A nanobody against a DUF3253 domain protein

A tryptophan on a beta strand was the landmark of this site on the target, a DUF3253 domain-containing protein from Novosphingobium. Beside it ran a pair of isoleucines, and nearby loops supplied a phenylalanine, leucines and charged residues. Nothing here was measured: every structure and every outcome came from a predictive model.

The target sequence was: MKVDQRGARSEIVVDAELVNWMLVRDIDPFDHAKVRVRLAGQILKDRLGRFADRSWIITSPVRSRRHLIAAGAVVRTHGSTYRLLRRSDREDLELD

The starting nanobody was: EVQLVESGGGLVQAGGSLRLSCVASGIILGGDTMAWYRQPPGNERDWVATIYESLIFYADSVKGRFTVSRDNAKNTLYLQMNSLEPEDTATYYCWDGKANIWGQGTLVTVSS

Backbone model:
Amino acid sequence: MKVDQRGARSEIVVDAELVNWMLVRDIDPFDHAKVRVRLAGQILKDRLGRFADRSWIITSPVRSRRHLIAAGAVVRTHGSTYRLLRRSDREDLELD
Amino acid sequence: EVQLVESGGGLVQAGGSLRLSCVASGIILGGDTMAWYRQPPGNERDWVATIYESLIFYADSVKGRFTVSRDNAKNTLYLQMNSLEPEDTATYYCWDGKANIWGQGTLVTVSS
């Protein structure tokens, strides 16, 4: 699917917010050259009713678009869409 | 059918220890995120800990006292609870993120 050249966006439903978030780099066990990125953070305002506020969660992988992941961004994962608040003071994490 | 069953709860004196188990069937644990939650009597469910691979996060109220571990051969998630306090009294639930299912819970009562 191609991105609209005008950059116009439909309204994006935000499922929850993440605060104190950081990146988790997760290496594909079947292809070590492929790195999937997840988010770890404290969830807020979970509209899906899954988690209590301030629970630490680790999301499904971020979708494969190459956007800057920063405070204020809306980030889509395979499972949900998150608004990112203040980034963690912790270093980003790597697995395997 | 995917199922999680918690066990190991019971009555314990303050300062004591318990180890809770969460055994999965129909799914192999460790494919995604898992968590422990607890529900104190008459209160909402509180978050306790989250685990994904080697990453483990704990609620401030349990940090240093509770330890999450996993035995992949037994398809089991554990919660080791030390230095228990009356405020730890709750029904403890495990949650599996891959299947998005909860166990039935195991009651822990900590008496003073």
């Amino acid at each position: 699917m191609k991105v609209d050249q005008r950059g116009a966006r439909s309204e994006i439903v935000v499922d929850a917010e993440l605060v104190n978030w950081m990146l988790v780099r997760d290496i594909d066990p079947f292809d070590h050259a492929k790195v999937r990125v997840r988010l770890a953070g404290q969830i807020l305002k979970d509209r899906l009713g899954r988690f209590a506020d301030r629970s630490w969660i680790i999301t499904s992988p971020v979708r494969s678009r190459r956007h800057l992941i920063a405070a204020g961004a809306v980030v889509r994962t395979h499972g949900s869409t998150y608004r990112l608040l203040r980034r963690s003071d912790r270093e980003d994490l790597e697995l395997d | 059918e995917v199922q999680l069953v918690e066990s190991g709860g019971g009555l314990v004196q303050a300062g004591g220890s318990l180890r809770l188990s969460c055994v999965a069937s129909g799914i192999i644990l460790g494919g995604d995120t898992m968590a422990w939650y607890r529900q104190p009597p008459g209160n909402e469910r509180d978050w306790v800990a989250t685990i994904y691979e080697s990453l483990i996060f704990y609620a401030d109220s349990v940090k240093g006292r509770f330890t999450v571990s996993r035995d992949n051969a037994k398809n089991t998630l554990y919660l080791q609870m030390n230095s228990l306090e009356p405020e730890d009294t709750a029904t403890y639930y495990c949650w599996d993120g891959k299947a998005n299912i909860w166990g039935q819970g195991t009651l822990v009562t900590v008496s003073s």

Residues are numbered sequentially along each chain, not by an antibody scheme. The binder met the tryptophan, target Trp56, with its framework Trp47 and with CDR2, which made most of the contacts. Each step altered the template, meaning the best design so far, and was judged against it.

Step 1. In the binder's CDR2, tyrosine 52 went to threonine and phenylalanine 57 to leucine. The tyrosine had hydrogen-bonded to target Asp26 and Arg38 and lain against Arg38, Ile58 and Leu95; the phenylalanine had covered target Ala40, Trp56 and Ile58. The variant came out far behind in the prediction, with no reliable placement on the target. Shrinking both rings probably left the surface around Ile58 poorly filled.

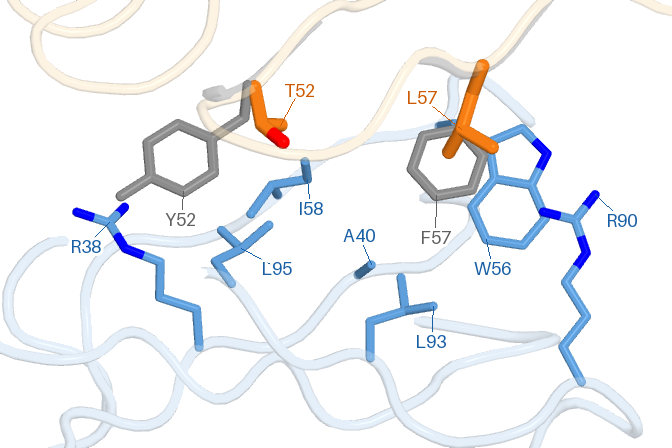
Tyrosine 52 to threonine and phenylalanine 57 to leucine, overlaid on the template's pose near target Arg38, Trp56 and Ile58, with old side chains gray, new ones orange and target residues blue. Each close-up shows one of several predicted models, with close polar atoms joined by dashes; some don't hold up in repeat predictions, and the text doesn't count them.

Step 2. The substitutions were glutamate 53 to leucine, in CDR2 against target Leu95, and alanine 99 to histidine, in CDR3 without a lasting partner. Together they were predicted to be neutral, and the template stayed. Leu53 kept the contact, His99 found none, and binder Thr50 stopped packing on target Trp56. Apparently leucine offered Leu95 little beyond what glutamate's carbon stem already had.

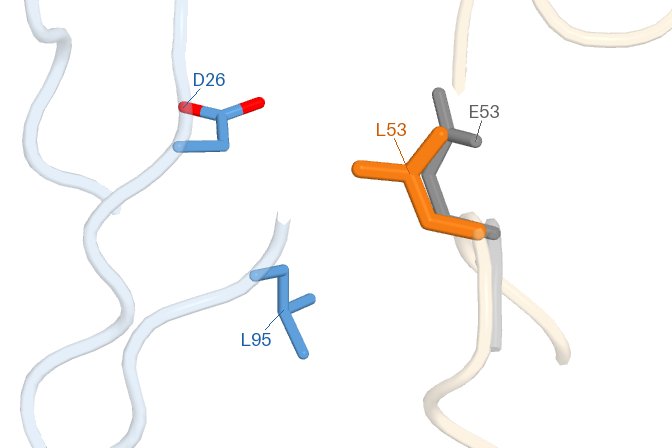
Glutamate 53 to leucine, with target Asp26 and Leu95.

Step 3. This step changed aspartate 32 to asparagine, serine 54 to alanine and phenylalanine 57 to tryptophan. Asp32, in CDR1, had formed a salt bridge with target Arg38, Ser54 had grazed target Leu95, and Phe57 had rested on Trp56 and its neighbors. The set was predicted to be strongly deleterious, and the docking became uncertain. Tryptophan may have been too bulky, though the lost charge could also have mattered.

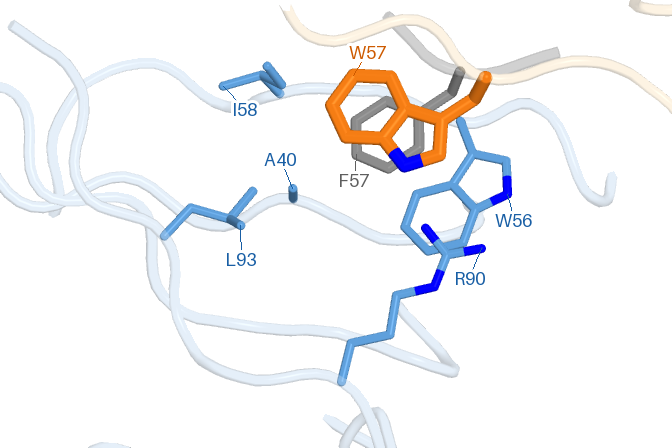
Phenylalanine 57 to tryptophan, with target Ala40, Trp56 and Ile58.

Step 4. Next came threonine 33 to methionine, tyrosine 52 to phenylalanine and glutamate 53 to leucine. Thr33, in CDR1, had hydrogen-bonded to the backbone of target Ile58, Tyr52 to Asp26 and Arg38, and Glu53 had touched Leu95. The prediction put this variant far behind and gave no trustworthy complex. All three substitutions removed polar groups, but the result spoke only to this combination in this template.

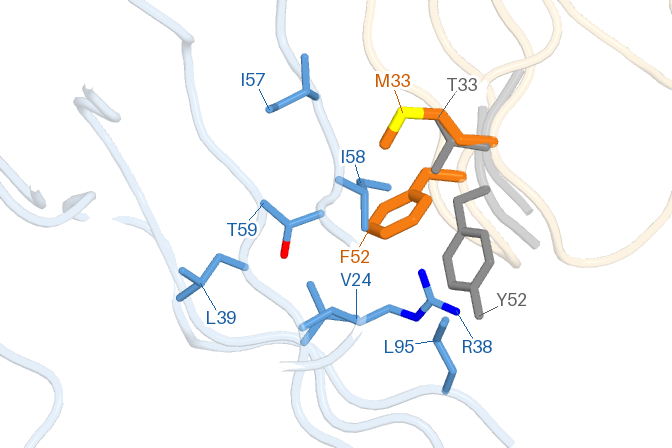
Threonine 33 to methionine and tyrosine 52 to phenylalanine, overlaid on the template's pose near target Arg38, Ile57 and Ile58.

Step 5. The binder took aspartate 32 to glutamate, threonine 33 to alanine and phenylalanine 57 to tyrosine, at its contacts with target Arg38, the Ile58 backbone and the Trp56 patch, respectively. The effect was predicted to be severely deleterious, and no clear binding mode emerged. Perhaps the tyrosine hydroxyl suited that nonpolar patch poorly, or alanine gave up a hydrogen bond with nothing in return.

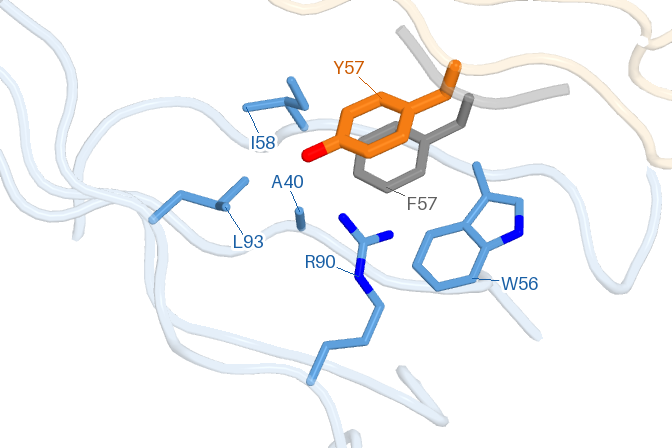
Phenylalanine 57 to tyrosine, with target Ala40, Trp56 and Ile58.

Step 6. Here the substitutions were threonine 33 to valine, serine 54 to glycine and leucine 55 to phenylalanine. Thr33 had bonded to target Ile58, Ser54 had brushed Leu95, and Leu55 had nestled among target Val24, Ile58, Leu93 and Leu95. This design came out behind in the prediction, its position unresolved. A rigid ring might have crowded that aliphatic cluster, while glycine could have loosened the loop.

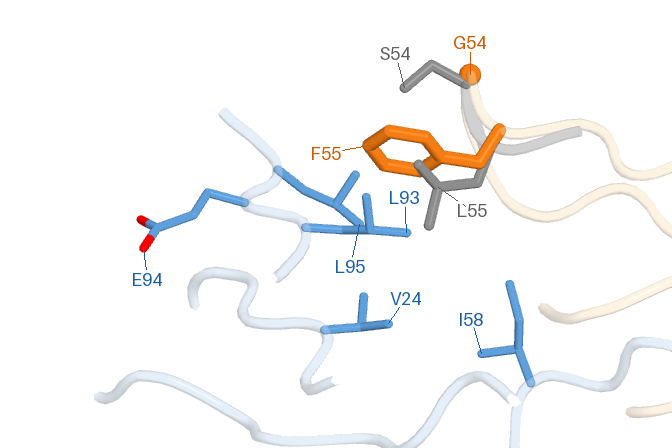
Serine 54 to glycine and leucine 55 to phenylalanine, with target Val24, Leu93 and Leu95.

Step 7. Within CDR2, glutamate 53 went to isoleucine, leucine 55 to valine and phenylalanine 57 to leucine. The old side chains had spanned the target from Leu95 through Val24 to Trp56. The trio was predicted to be deleterious, and the model could not place it with assurance. All the new residues were hydrophobic, which suggested that reach and shape mattered too.

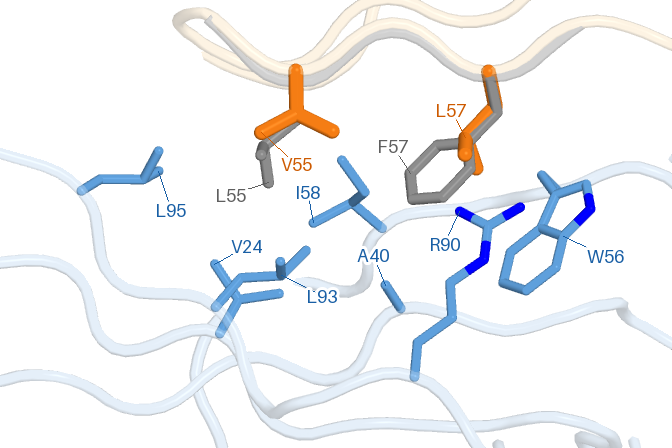
Leucine 55 to valine and phenylalanine 57 to leucine, overlaid on the template's pose near target Val24, Trp56 and Leu95.

Step 8. In CDR3, tryptophan 95 went to tyrosine and alanine 99 to asparagine. The tryptophan had leaned on target Phe51, while the alanine had no regular partner. The pair came out ahead in the prediction, and both entered the template. Tyr95 still met Phe51, and Asn99 made no stable contact. The smaller ring may have fitted better, but the contacts did not explain the gain.

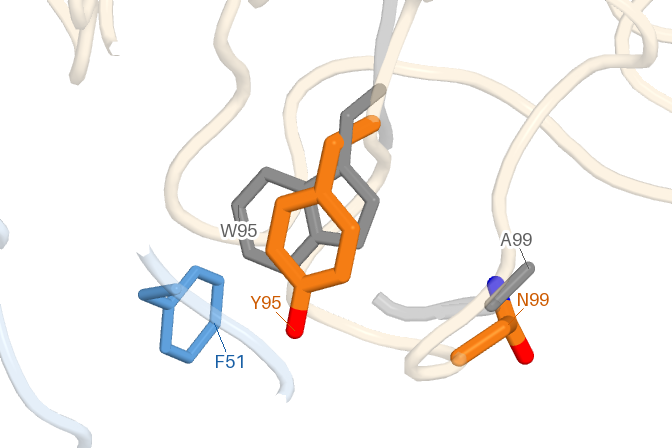
Tryptophan 95 to tyrosine and alanine 99 to asparagine, with target Phe51.

Step 9. This step made tyrosine 52 to arginine and serine 54 to proline. Tyr52 had reached target Asp26, Arg38, Ile58 and Leu95, whereas Ser54 had only skimmed Leu95. The prediction left the variant far behind, without a dependable orientation. Arginine would have brought positive charge beside target Arg38, and proline may have distorted CDR2.

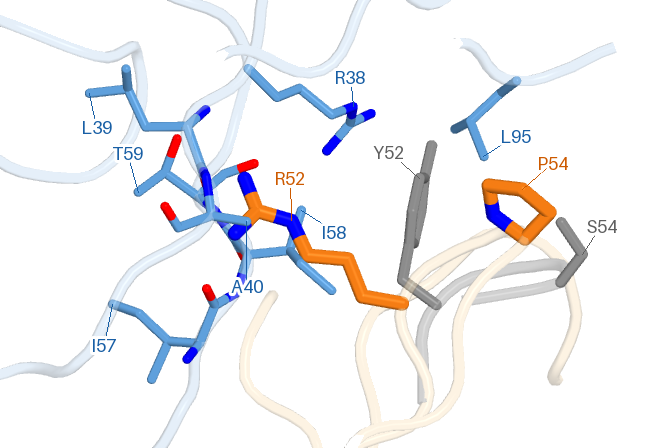
Tyrosine 52 to arginine and serine 54 to proline, overlaid on the template's pose near target Arg38, Ile58 and Leu95.

Step 10. The substitutions were aspartate 32 to leucine, tyrosine 52 to serine and leucine 55 to phenylalanine. The first two positions had engaged target Arg38, and Leu55 had sat against Val24, Leu93 and Leu95. They were predicted to be highly deleterious, leaving the complex ill defined. Serine probably left a gap where the ring had been, and Phe55 may again have fitted badly.

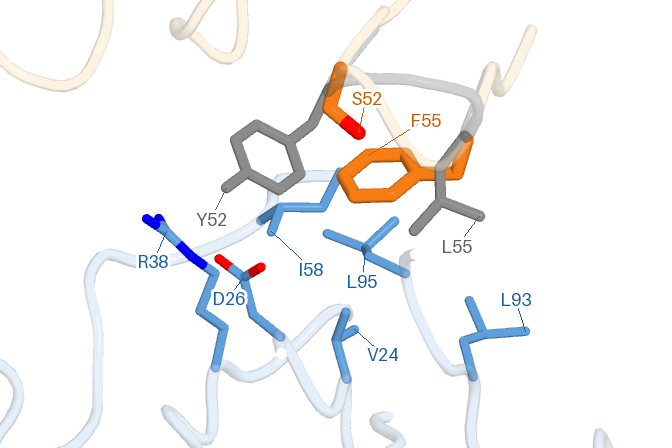
Tyrosine 52 to serine and leucine 55 to phenylalanine, overlaid on the template's pose near target Val24, Arg38 and Leu95.

Step 11. Next were aspartate 32 to threonine, leucine 55 to glutamate and, in CDR3, asparagine 100 to alanine. These had supplied the salt bridge to target Arg38, the packing among the target's leucines and a faint touch on target Arg50. The design came out far behind in the prediction and had no convincing placement. A carboxylate is costly to bury among nonpolar side chains, making Glu55 a likely cause.

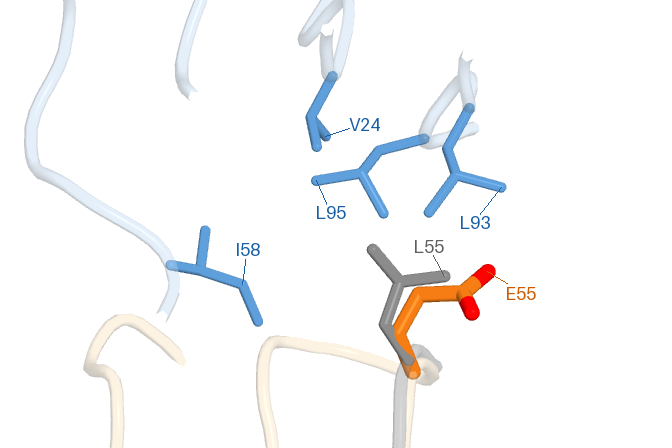
Leucine 55 to glutamate, overlaid on the template's pose near target Val24, Leu93 and Leu95.

Step 12. The binder took threonine 33 to histidine, at the bond to the target Ile58 backbone, and leucine 55 to serine, facing target Val24, Leu93 and Leu95. A large deleterious effect was predicted, and the docking was unclear. Small, polar serine could hardly have covered that cluster, though histidine may have shared the blame.

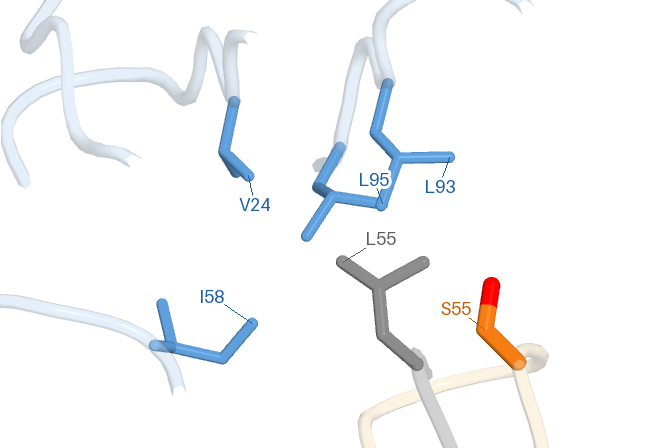
Leucine 55 to serine, with target Val24, Ile58, Leu93 and Leu95.

Step 13. This step introduced threonine 50 to tyrosine, phenylalanine 57 to tyrosine and asparagine 100 to tyrosine. Thr50, in CDR2, had touched target Trp56 and hydrogen-bonded to its backbone, Phe57 had lain on Trp56 and Ile58, and Asn100 had grazed Arg50. In the prediction the variant came out far behind, with no settled complex. A residue so near the target's backbone probably had no room for a ring.

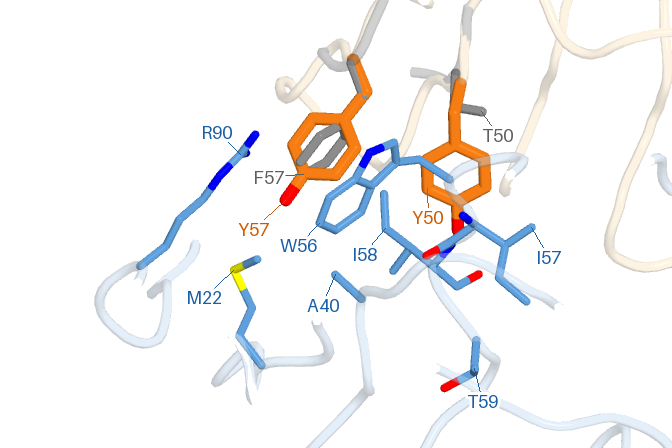
Threonine 50 to tyrosine and phenylalanine 57 to tyrosine, overlaid on the template's pose near target Trp56, Ile57 and Ile58.

Step 14. The substitutions were tyrosine 52 to phenylalanine, serine 54 to arginine and, in CDR3, glycine 97 to methionine. Tyr52 had bonded to target Asp26 and Arg38, Ser54 had brushed Leu95, and Gly97 had no consistent contact. The set was predicted to be beneficial and became the template. Phe52 lost the hydrogen bonds but still packed on Arg38, Ile58 and Leu95. Binder Arg54 formed a salt bridge with target Asp96 and a hydrogen bond to the Glu94 backbone, while Met97 reached target Phe51 and Ile57. The new contacts plausibly outweighed the losses, which included the salt bridge from binder Asp32 and the packing of binder Tyr37 on Phe51.

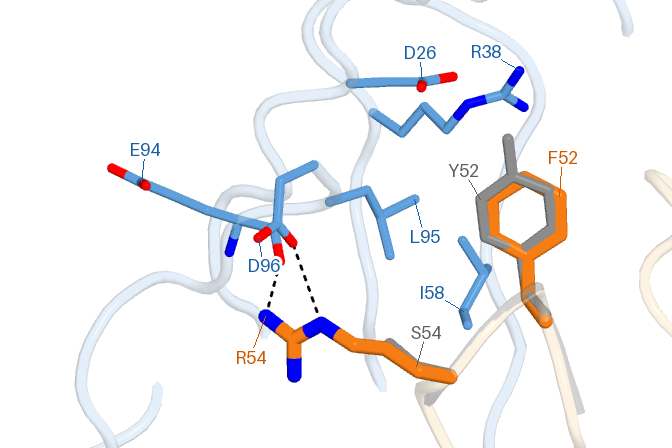
Tyrosine 52 to phenylalanine and serine 54 to arginine, with target Arg38, Ile58, Glu94 and Asp96.

Step 15. Within CDR2, threonine 50 went to asparagine, phenylalanine 52 to tyrosine and phenylalanine 57 to asparagine. Thr50 and Phe57 had both held target Trp56, and Phe52 had lain on Arg38, Ile58 and Leu95. The prediction placed the result far behind and could not fix its orientation. Since earlier templates had accommodated Tyr52, the polar amides beside Trp56 were the likelier cause.

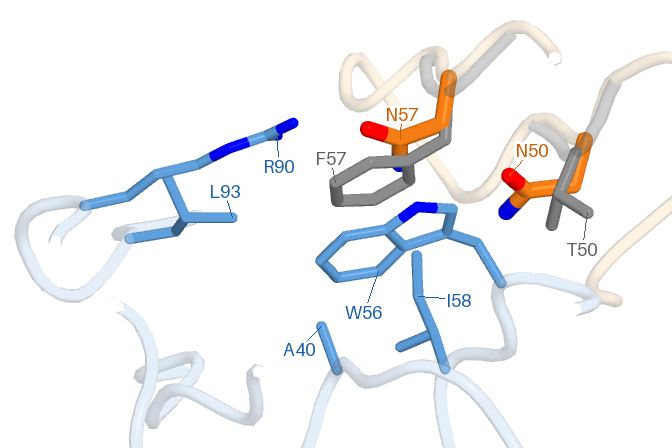
Threonine 50 to asparagine and phenylalanine 57 to asparagine, overlaid on the template's pose near target Ala40, Trp56 and Ile58.

Step 16. Next came threonine 50 to tyrosine, glutamate 53 to methionine and asparagine 100 to aspartate, at positions that had met target Trp56, Leu95 and, lightly, Arg50. The combination was predicted to be strongly deleterious, with no credible docking. As in step 13, crowding by Tyr50 was a reasonable suspect, though never tested alone.

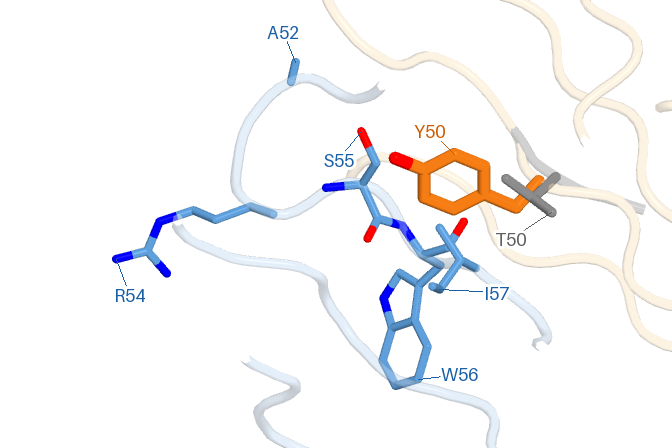
Threonine 50 to tyrosine, overlaid on the template's pose near target Ser55, Trp56 and Ile57.

Step 17. In CDR2, glutamate 53 went to leucine and isoleucine 56 to threonine. Glu53 had rested on target Leu95, and binder Ile56 had no persistent partner. The pair came out behind in the prediction. Leu53 kept its contact, Thr56 made none, and binder Arg54 now also touched Leu95, so the contacts offered no explanation. Leu53 had been tolerated in step 2, which hinted at Thr56 or the changed template.

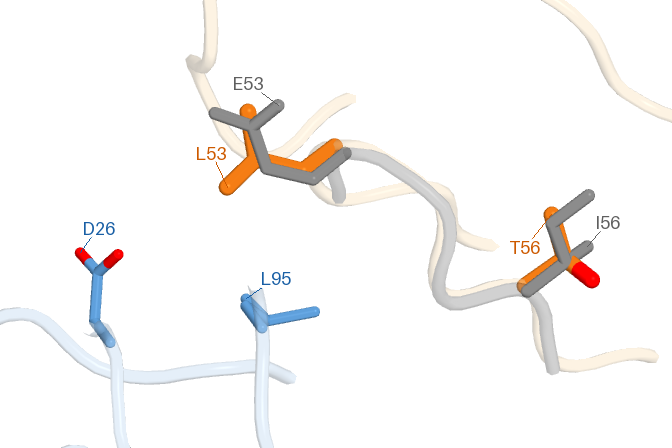
Glutamate 53 to leucine and isoleucine 56 to threonine, with target Asp26 and Leu95.

Step 18. In CDR1, leucine 29 went to isoleucine, aspartate 32 to asparagine and threonine 33 to methionine. Only Thr33 had a regular contact in this template, its bond to the target Ile58 backbone. The set was predicted to be beneficial and was carried forward. Ile29 and Asn32 made no lasting contact, but Met33 packed on target Ile57 and Ile58. Binder Tyr95 gained a hydrogen bond to the target Arg50 backbone, and Met97 left Ile57. Covering the isoleucines may have repaid the lost bond, although Met33 and Phe52 had fared badly in step 4, so context evidently mattered.

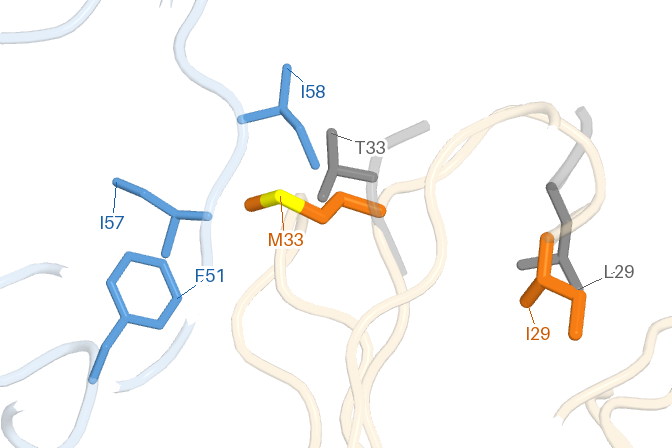
Leucine 29 to isoleucine and threonine 33 to methionine, with target Phe51, Ile57 and Ile58.

The best design combined the substitutions of steps 8, 14 and 18. It came out far ahead of the start in the prediction, with a confidently modelled interface.

Its sequence was: EVQLVESGGGLVQAGGSLRLSCVASGIIIGGNMMAWYRQPPGNERDWVATIFERLIFYADSVKGRFTVSRDNAKNTLYLQMNSLEPEDTATYYCYDMKNNIWGQGTLVTVSS

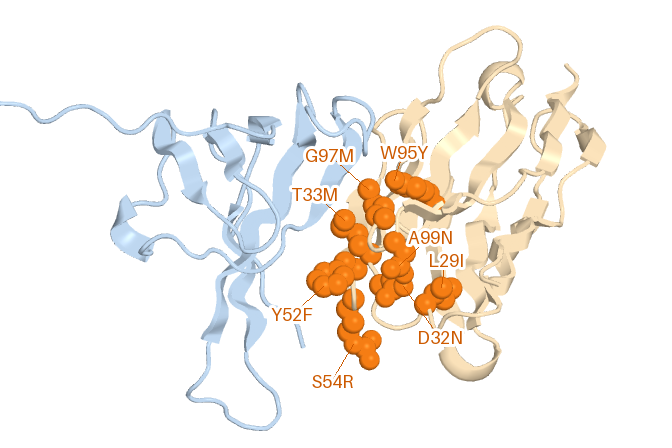
The final complex, with the target pale blue, the binder pale orange and the side chains that differ from the start as orange spheres.

What the predictions favored on this target was closely fitted nonpolar cover, with hydrogen bonds along the strand. Binder Phe57 lay on target Ala40, Trp56 and Ile58, a small Thr50 bonded to the Trp56 backbone, and framework Tyr37 and Trp47, never varied, held target Ser55. Binder position 52 suited an aromatic ring over Arg38, Ile58 and Leu95, with the hydroxyl dispensable in the later templates. Position 55 suited leucine against Val24, Leu93 and Leu95.

Around that core, the predictions favored binder Arg54 opposite target Asp96, Met33 over the isoleucines, and Tyr95 and Met97 against target Phe51, though each arrived with other substitutions. They disfavored designs with a larger residue at binder position 50, a small or charged one at 52, or any of the replacements tried for Leu55 and Phe57. Those, too, were tested only in combination, and whether any of these designs really binds remained unknown.